The target was bacterial 6-carboxy-5,6,7,8-tetrahydropterin synthase.

Target sequence: MMTYTCTKRYYNLPCAHRQHNHRGHCSKIHGYSRSFEFHCAAHELDENGFVFDFGNLKDLYEHLEYMCDHTLLINEEDPHLDLFRQMNEMELCKLRIVKNCGAEGMARYFLDYANELVRRKSSERVWVYRVTMYENDKNSATVELSGGTNA

Starting minibinder: GEEDSYMKDALNNIGEFLKGKGIKDMDEFKEYVKKKLKKASPEERKQQIEAGKEFEEKLKELLKNYEKIKSKEKKREAAREVVFRFHFFMGLL

Predicted complex (target, then binder):
């Protein structure tokens, strides 16, 4: 059985966050121009010979922009959440409260989102098996489905 | 209290997204969905209608059950699910 894969990367997503439990610099608000790389798989190609036509995912980019373009990502358990809510009300930031605002957490968030979207749009023919979030040239985090391309 | 904060944060997320699209209330949101369905192919429209029904049913279930949840962690999960289901539906339109 053949498995085909394809990738799409979205970049220029500058946002800030902090790791509230970190004992070093990462506990301070800081930012990266983030990018996300999506890996899709299928056992059969579509009528155009594609794994998936990414032109059908323009709303994925819109959601990436909404969450990660000039935003402040804060963990829902952050002890200073009320302060960040006040900053948002004062329009000092665009607050996005998430379960895990780091590279691993956001990669997982978009894996889940993109996977459900791609599966629905392809009638289960295509799935997203891996997402990598790049913080910069040096650091990235990857989340991959157990089974990878075997789903 | 803190419980109301989680679902309030989720609804604010949805509201900010809709405001960014120029959608100010539920009537405008319904019109937005109607216009998207009208432009969709028959196959896409069927999927979008099904997704809309799924979203409405899930949202009603989550909101109805939210007041009965005792666990702080489970309240956060419910609020996250509302946000996720909304953006999933929007992604199919």
């Amino acid at each position: 059985m053949m498995t085909y894969t394809c990738t799409k990367r979205y970049y220029n997503l500058p946002c800030a966050h902090r790791q509230h439990n970190h004992r070093g610099h990462c506990s301070k608000i800081h930012g990266y121009s983030r990018s996300f790389e999506f890996h899709c798989a299928a056992h059969e190609l579509d009528e155009n010979g594609f794994v998936f036509d990414f032109g059908n995912l323009k709303d994925l980019y819109e959601h990436l922009e909404y969450m990660c373009d000039h935003t402040l990502l804060i963990n829902e358990e952050d002890p200073h959440l009320d302060l960040f809510r006040q900053m948002n009300e004062m329009e000092l930031c665009k607050l996005r409260i998430v379960k895990n605002c780091g590279a691993e957490g956001m990669a997982r968030y978009f894996l889940d989102y993109a996977n459900e979207l791609v599966r629905r749009k392809s009638s289960e023919r295509v799935w997203v098996y891996r997402v990598t979030m790049y913080e910069n040239d040096k650091n990235s985090a990857t989340v991959e489905l157990s089974g990878g391309t075997n789903a | 209290g803190e419980e109301d904060s989680y679902m309030k944060d989720a609804l604010n997320n949805i509201g900010e997204f809709l405001k960014g699209k120029g959608i100010k209330d539920m009537d405008e949101f319904k019109e937005y969905v109607k216009k998207k369905l009208k432009k969709a192919s028959p196959e896409e429209r069927k999927q979008q209608i099904e997704a809309g029904k799924e979203f409405e049913e899930k949202l009603k279930e989550l909101l109805k059950n939210y007041e009965k949840i005792k666990s702080k962690e489970k309240k956060r999960e419910a609020a996250r699910e509302v946000v996720f289901r909304f953006h999933f539906f929007m992604g199919l339109l």

All structures and binding effects described here were predicted by computation, and none was measured.

The change A51L was predicted to be neutral for binding. In the binder's third helix, alanine had only grazed target R120, whereas leucine lay against it. Elsewhere, binder S5 gained a hydrogen bond to target R85 and binder F88 reached target Y113, but binder N13 lost its hold on target Y66 and binder E16 its salt bridge to target R96. Gains and losses may have cancelled, and the starting design remained the incumbent.

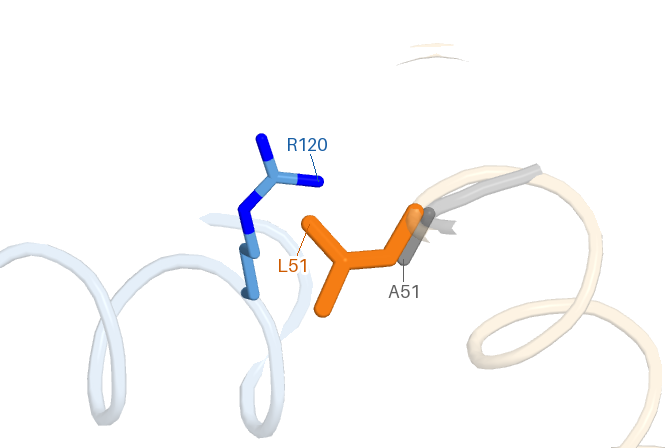
A51L is shown beside target R120, with the old side chain in gray, the new one in orange and the target in blue. Throughout, dashed lines are the polar contacts of just the one model drawn; only those that persist from model to model count as bonds in the text.

With S5L, the modelled association with the target improved. Serine, in the binder's N-terminal loop, had scarcely reached target R85; leucine rested against it, probably exploiting the hydrocarbon stem that an arginine offers beneath its charged tip. The shifts at binder N13, E16 and F88 seen with A51L recurred, which points to the leucine as the likelier source of the gain. This design became the incumbent.

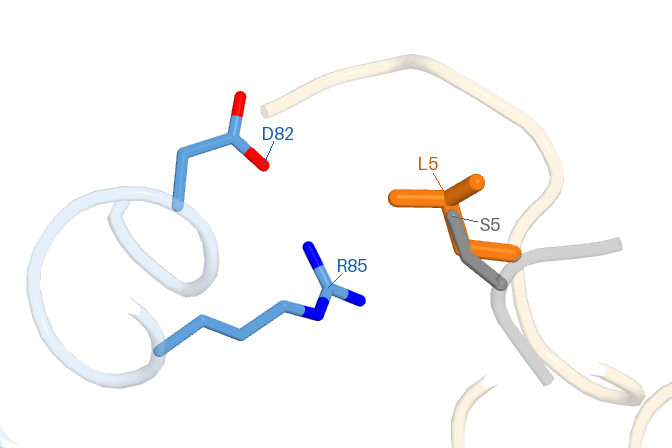
S5L is shown with target D82 and R85.

Versus the incumbent, R76A was predicted to bind better. The arginine, in the binder's fourth helix, had formed salt bridges with E76 and E77 in a target loop, and alanine kept only a slight contact with target E76. However, binder Y6 now settled against both glutamates and hydrogen-bonded to E77. Exposed salt bridges often contribute little, and removing the long arginine may have made room for a more useful partner. R76A was carried forward.

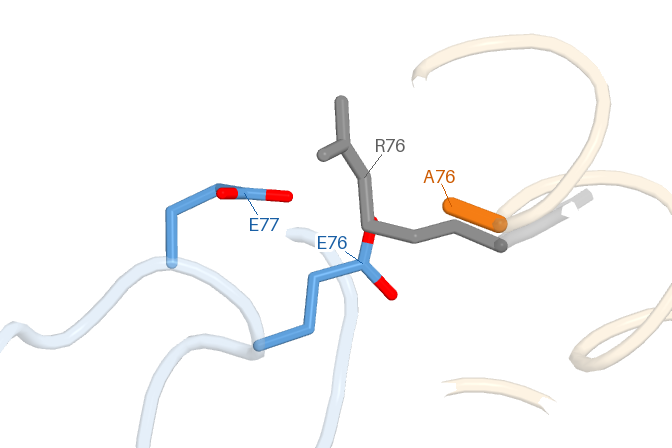
R76A is shown with target E76 and E77.

The R80H variant, set against the incumbent, was a far weaker binder in the prediction. This fourth-helix arginine had lain against target E76 and K99, forming a salt bridge with the glutamate despite the lysine's nearby positive charge. Histidine instead hydrogen-bonded to the backbone of target I97, and the binder shifted on the target, losing contacts from its Y6 to target E77 and its N13 to target Y66. Shorter and mostly uncharged, histidine apparently could not replace arginine as an anchor. The change was dropped.

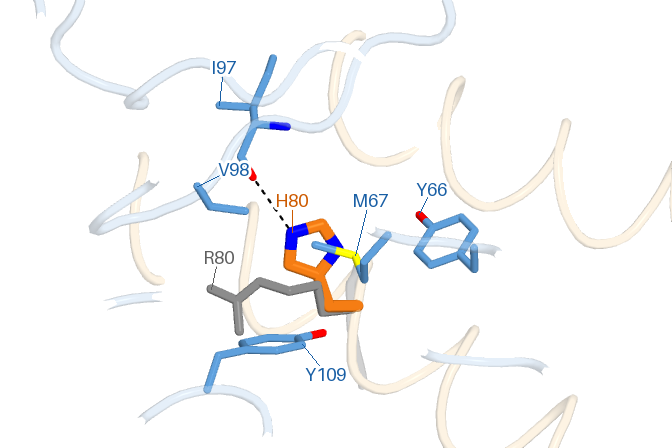
R80H is shown with target Y66, M67, I97, V98 and Y109, with the old binder laid onto the new pose.

The R85Y variant showed poorer predicted binding. Binder R85, also in the fourth helix, had formed a salt bridge with target E116 while sitting near target R120. Tyrosine only brushed these two, and binder Y6 no longer rested on target E77. Losing the ion pair seemed to cost more than relieving the repulsion saved, and the arginine stayed.

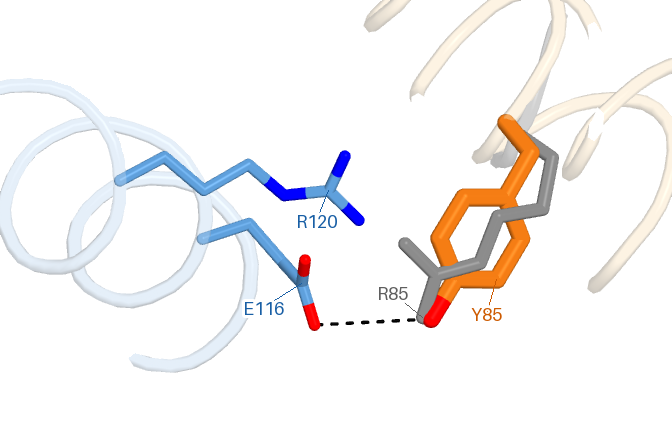
R85Y is shown with target E116 and R120.

The Y6V variant showed reduced binding in the model. Tyrosine, in the binder's first helix, had covered target E76 and E77 and hydrogen-bonded to the latter. Valine, lacking both its reach and its hydroxyl group, made no lasting contact. This supported the idea that the tyrosine had contributed to the gain from R76A, and Y6 was retained.

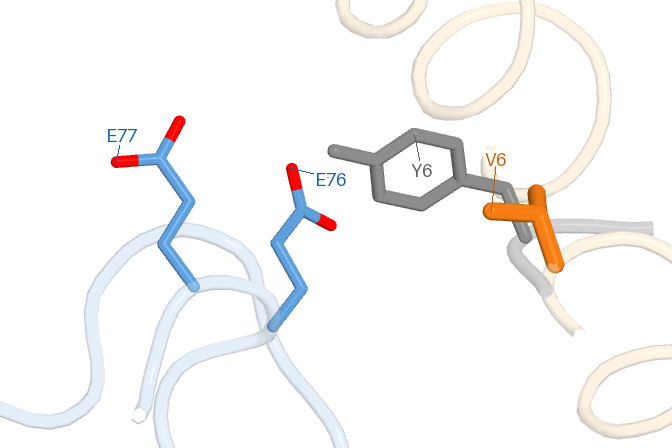
Y6V is shown with target E76 and E77.

The combination F17V+E54D+R85S was predicted to be strongly unfavorable for binding. In the incumbent, F17 of the first helix had leaned on target Y66, E54 of the third had paired with target R120, and R85 of the fourth with target E116. The variant could not be placed reliably on the target, so its contacts were unknown. Shortening side chains on three helices at once plausibly removed too much support, but no single change could be blamed. All were discarded.

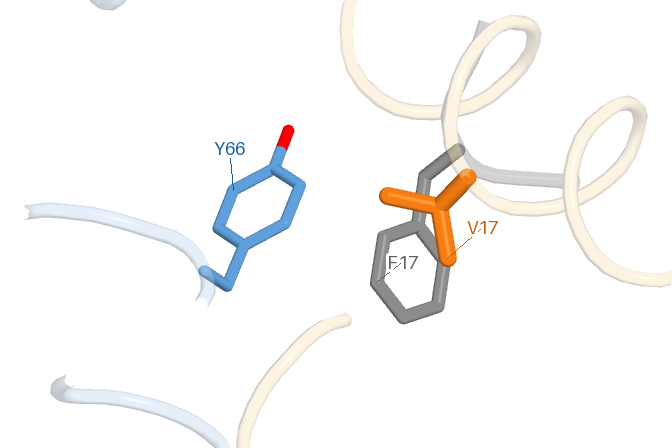
F17V, one of the combined changes, is shown with target Y66.

With M7K, the computed association seemed to hold. Neither methionine nor lysine at this first-helix position kept any regular contact with the target, which probably explains why the added charge mattered so little. The incumbent stood.

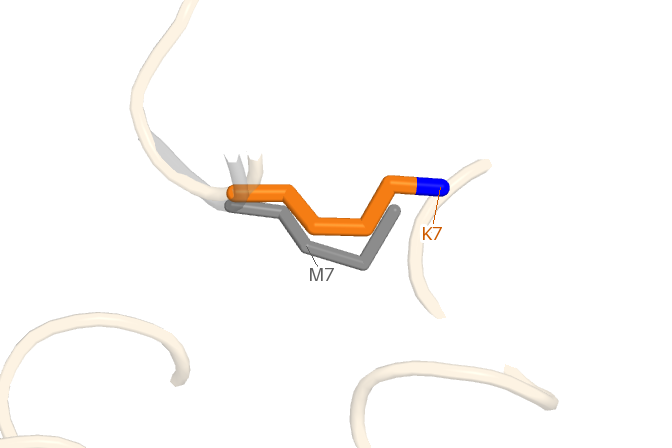
M7K is shown with no target residue close enough to be drawn.

Versus the incumbent, E16L+F88E+G91K was expected to bind far worse. Binder E16, in the first helix, had hydrogen-bonded to target N88. In the fourth helix, F88 had nestled among target Y113, E116, L117 and R120, and G91 had lightly contacted target D59 and Y113. No dependable binding arrangement emerged for the variant. Putting charges against a partly hydrophobic surface may have been costly, as may losing the hydrogen bond, but these effects could not be separated. None of the changes was kept.

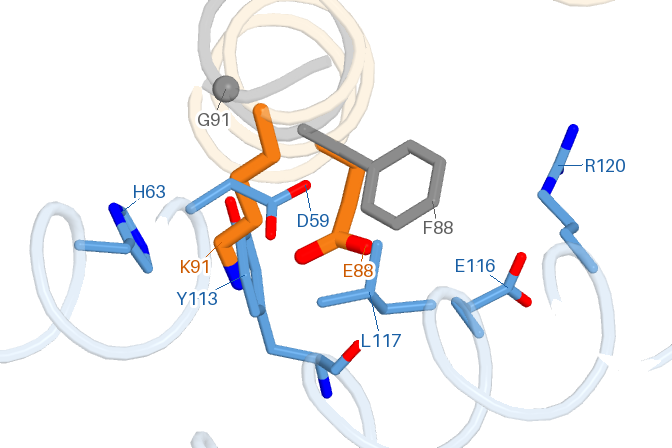
F88E and G91K are shown with target D59, H63, Y113, E116, L117 and R120, with the variant laid onto the earlier design's pose.

The E2L+E3S+F88I variant, set against the incumbent, was a stronger predicted binder. Neither glutamate in the binder's N-terminal loop had engaged the target consistently. Now L2 lay against target E77, P79 and L81 and made a backbone hydrogen bond to D82, while S3 hydrogen-bonded to target D82 and R85. Binder G1 added backbone-to-backbone hydrogen bonds with target P79, L81 and D82. Removing negative charge may have let the tail settle on this acidic stretch.

Meanwhile, binder I88 kept contact with target Y113 and E116 but not L117 or R120, binder Y6 let go of target E77, and binder E16 lost its bond to target N88. The docked tail was a plausible source of the gain, although no change was tested alone. The variant became the incumbent.

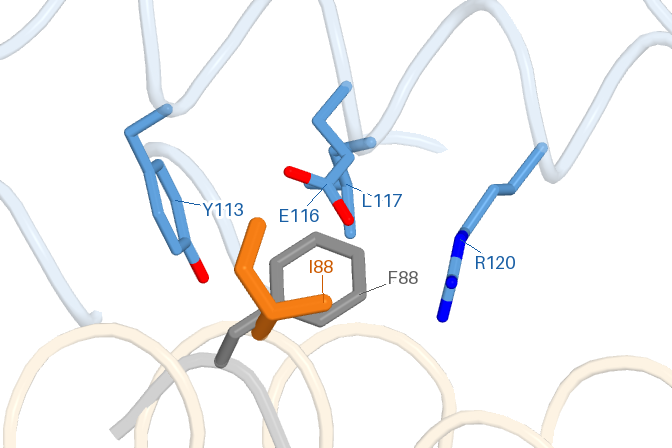
F88I, one of the combined changes, is shown with target Y113, E116, L117 and R120.

The G91A variant showed poorer computed binding. Glycine, near the end of the binder's fourth helix, had made a backbone hydrogen bond to target K121. Alanine instead pressed against target D59 and L117, and binder F84 and I88 gained contacts with target E116 and L117, respectively. Yet the backbone bonds of binder G1 disappeared. Even a methyl group may have altered how the helix was seated, so glycine was retained.

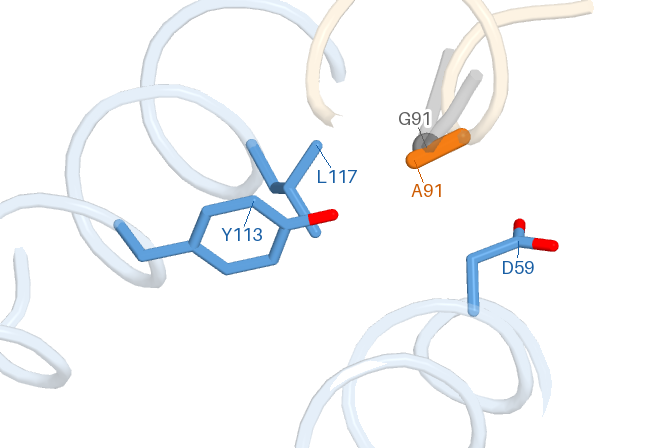
G91A is shown with target D59, Y113 and L117.

The E73S variant showed essentially unchanged binding in the prediction. Both glutamate and serine at this fourth-helix position only skimmed target E77, so there was probably little repulsion to relieve. A new hydrogen bond from binder Q47 to target R120 brought no clear benefit, and the change was not adopted.

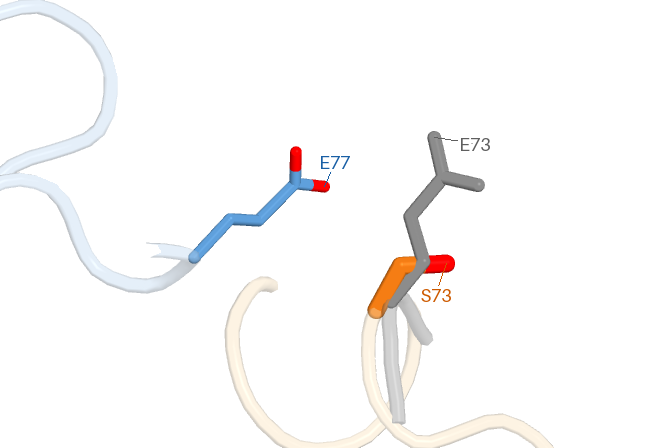
E73S is shown with target E77.

The predicted effect of K8R on binding was neutral. Lysine, in the binder's first helix, had hardly met target E89, whereas arginine formed a salt bridge with it. At what was probably an exposed edge, water may have competed well with the new pairing. The incumbent kept its lysine.

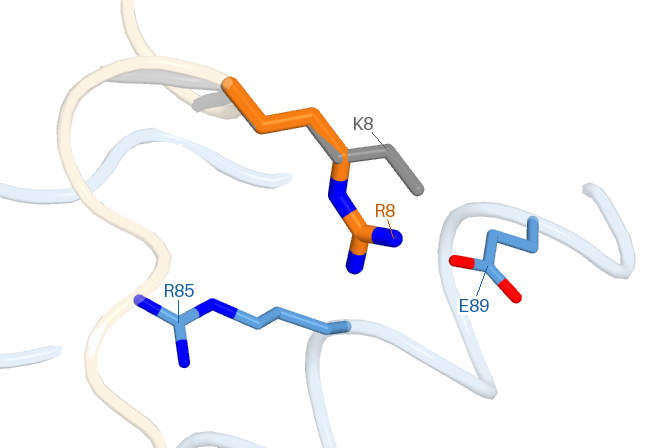
K8R is shown with target R85 and E89.

With E54D alone, the modelled association deteriorated. Aspartate preserved the third helix's salt bridge to target R120 and no longer sat close to the like charge of target E116. Binder L2 gained contact with target D82, but binder G1 lost its backbone bonds. The shorter acid may have needed a slightly different fit to reach R120, though the local contacts did not explain the decline. Glutamate stayed.

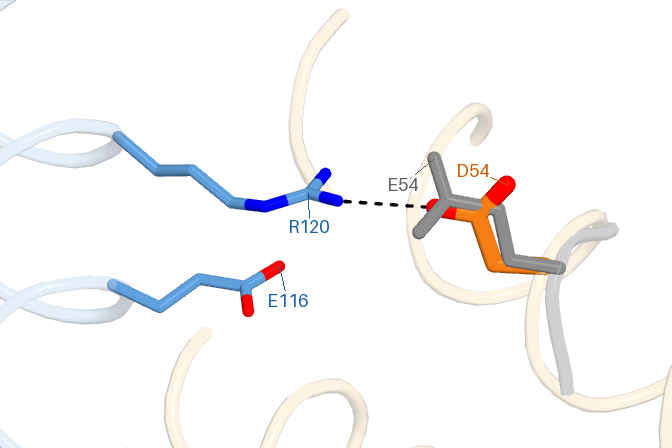
E54D is shown with target E116 and R120.

Versus the incumbent, F84L was predicted to bind worse. The phenylalanine, in the binder's fourth helix, had spread across target Y109, D112 and Y113. Leucine retained only a glancing contact with Y113, and the backbone bonds of binder G1 were again lost. This tyrosine-rich patch appeared to need the breadth of an aromatic ring, and the change was dropped.

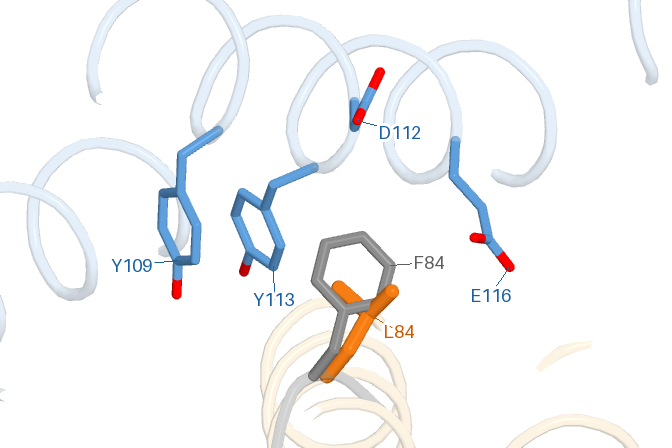
F84L is shown with target Y109, D112, Y113 and E116.

The best design overall carried E2L+E3S+S5L+R76A+F88I. It was predicted to bind far better than the starting design, and its interface was modelled with confidence.

Its sequence: GLSDLYMKDALNNIGEFLKGKGIKDMDEFKEYVKKKLKKASPEERKQQIEAGKEFEEKLKELLKNYEKIKSKEKKAEAAREVVFRFHIFMGLL

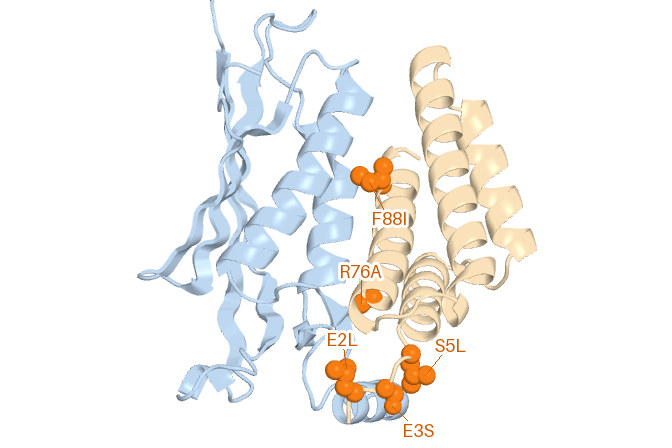
The whole final complex is shown with the target in pale blue, the binder in pale orange and the side chains that differ from the start as orange spheres.

For this target, the predictions favored a fourth helix with aromatic F84 against target Y109 and Y113, hydrophobic I88 beside Y113, and glycine at 91. They favored long charged side chains at binder R80, R85 and E54, paired with target E76, E116 and R120, respectively. A small residue at binder 76 worked well with Y6 on the target's acidic loop, and L5 suited the stem of target R85. An N-terminus without acidic side chains at 2 and 3, lying along target P79 to D82, was favored as part of a combined change. Binder D9, F17, H87 and L92 also lined the interface, against target R85, Y66, H63 and L117 in turn, but were never varied individually.

The predictions argued against shrinking binder Y6, E54 or F84, replacing binder R80 or R85 with the rings tried, or enlarging G91, and they urged caution over charges at 88 and 91. Changes at binder 7, 8, 51 and 73 offered little, even when they added a contact.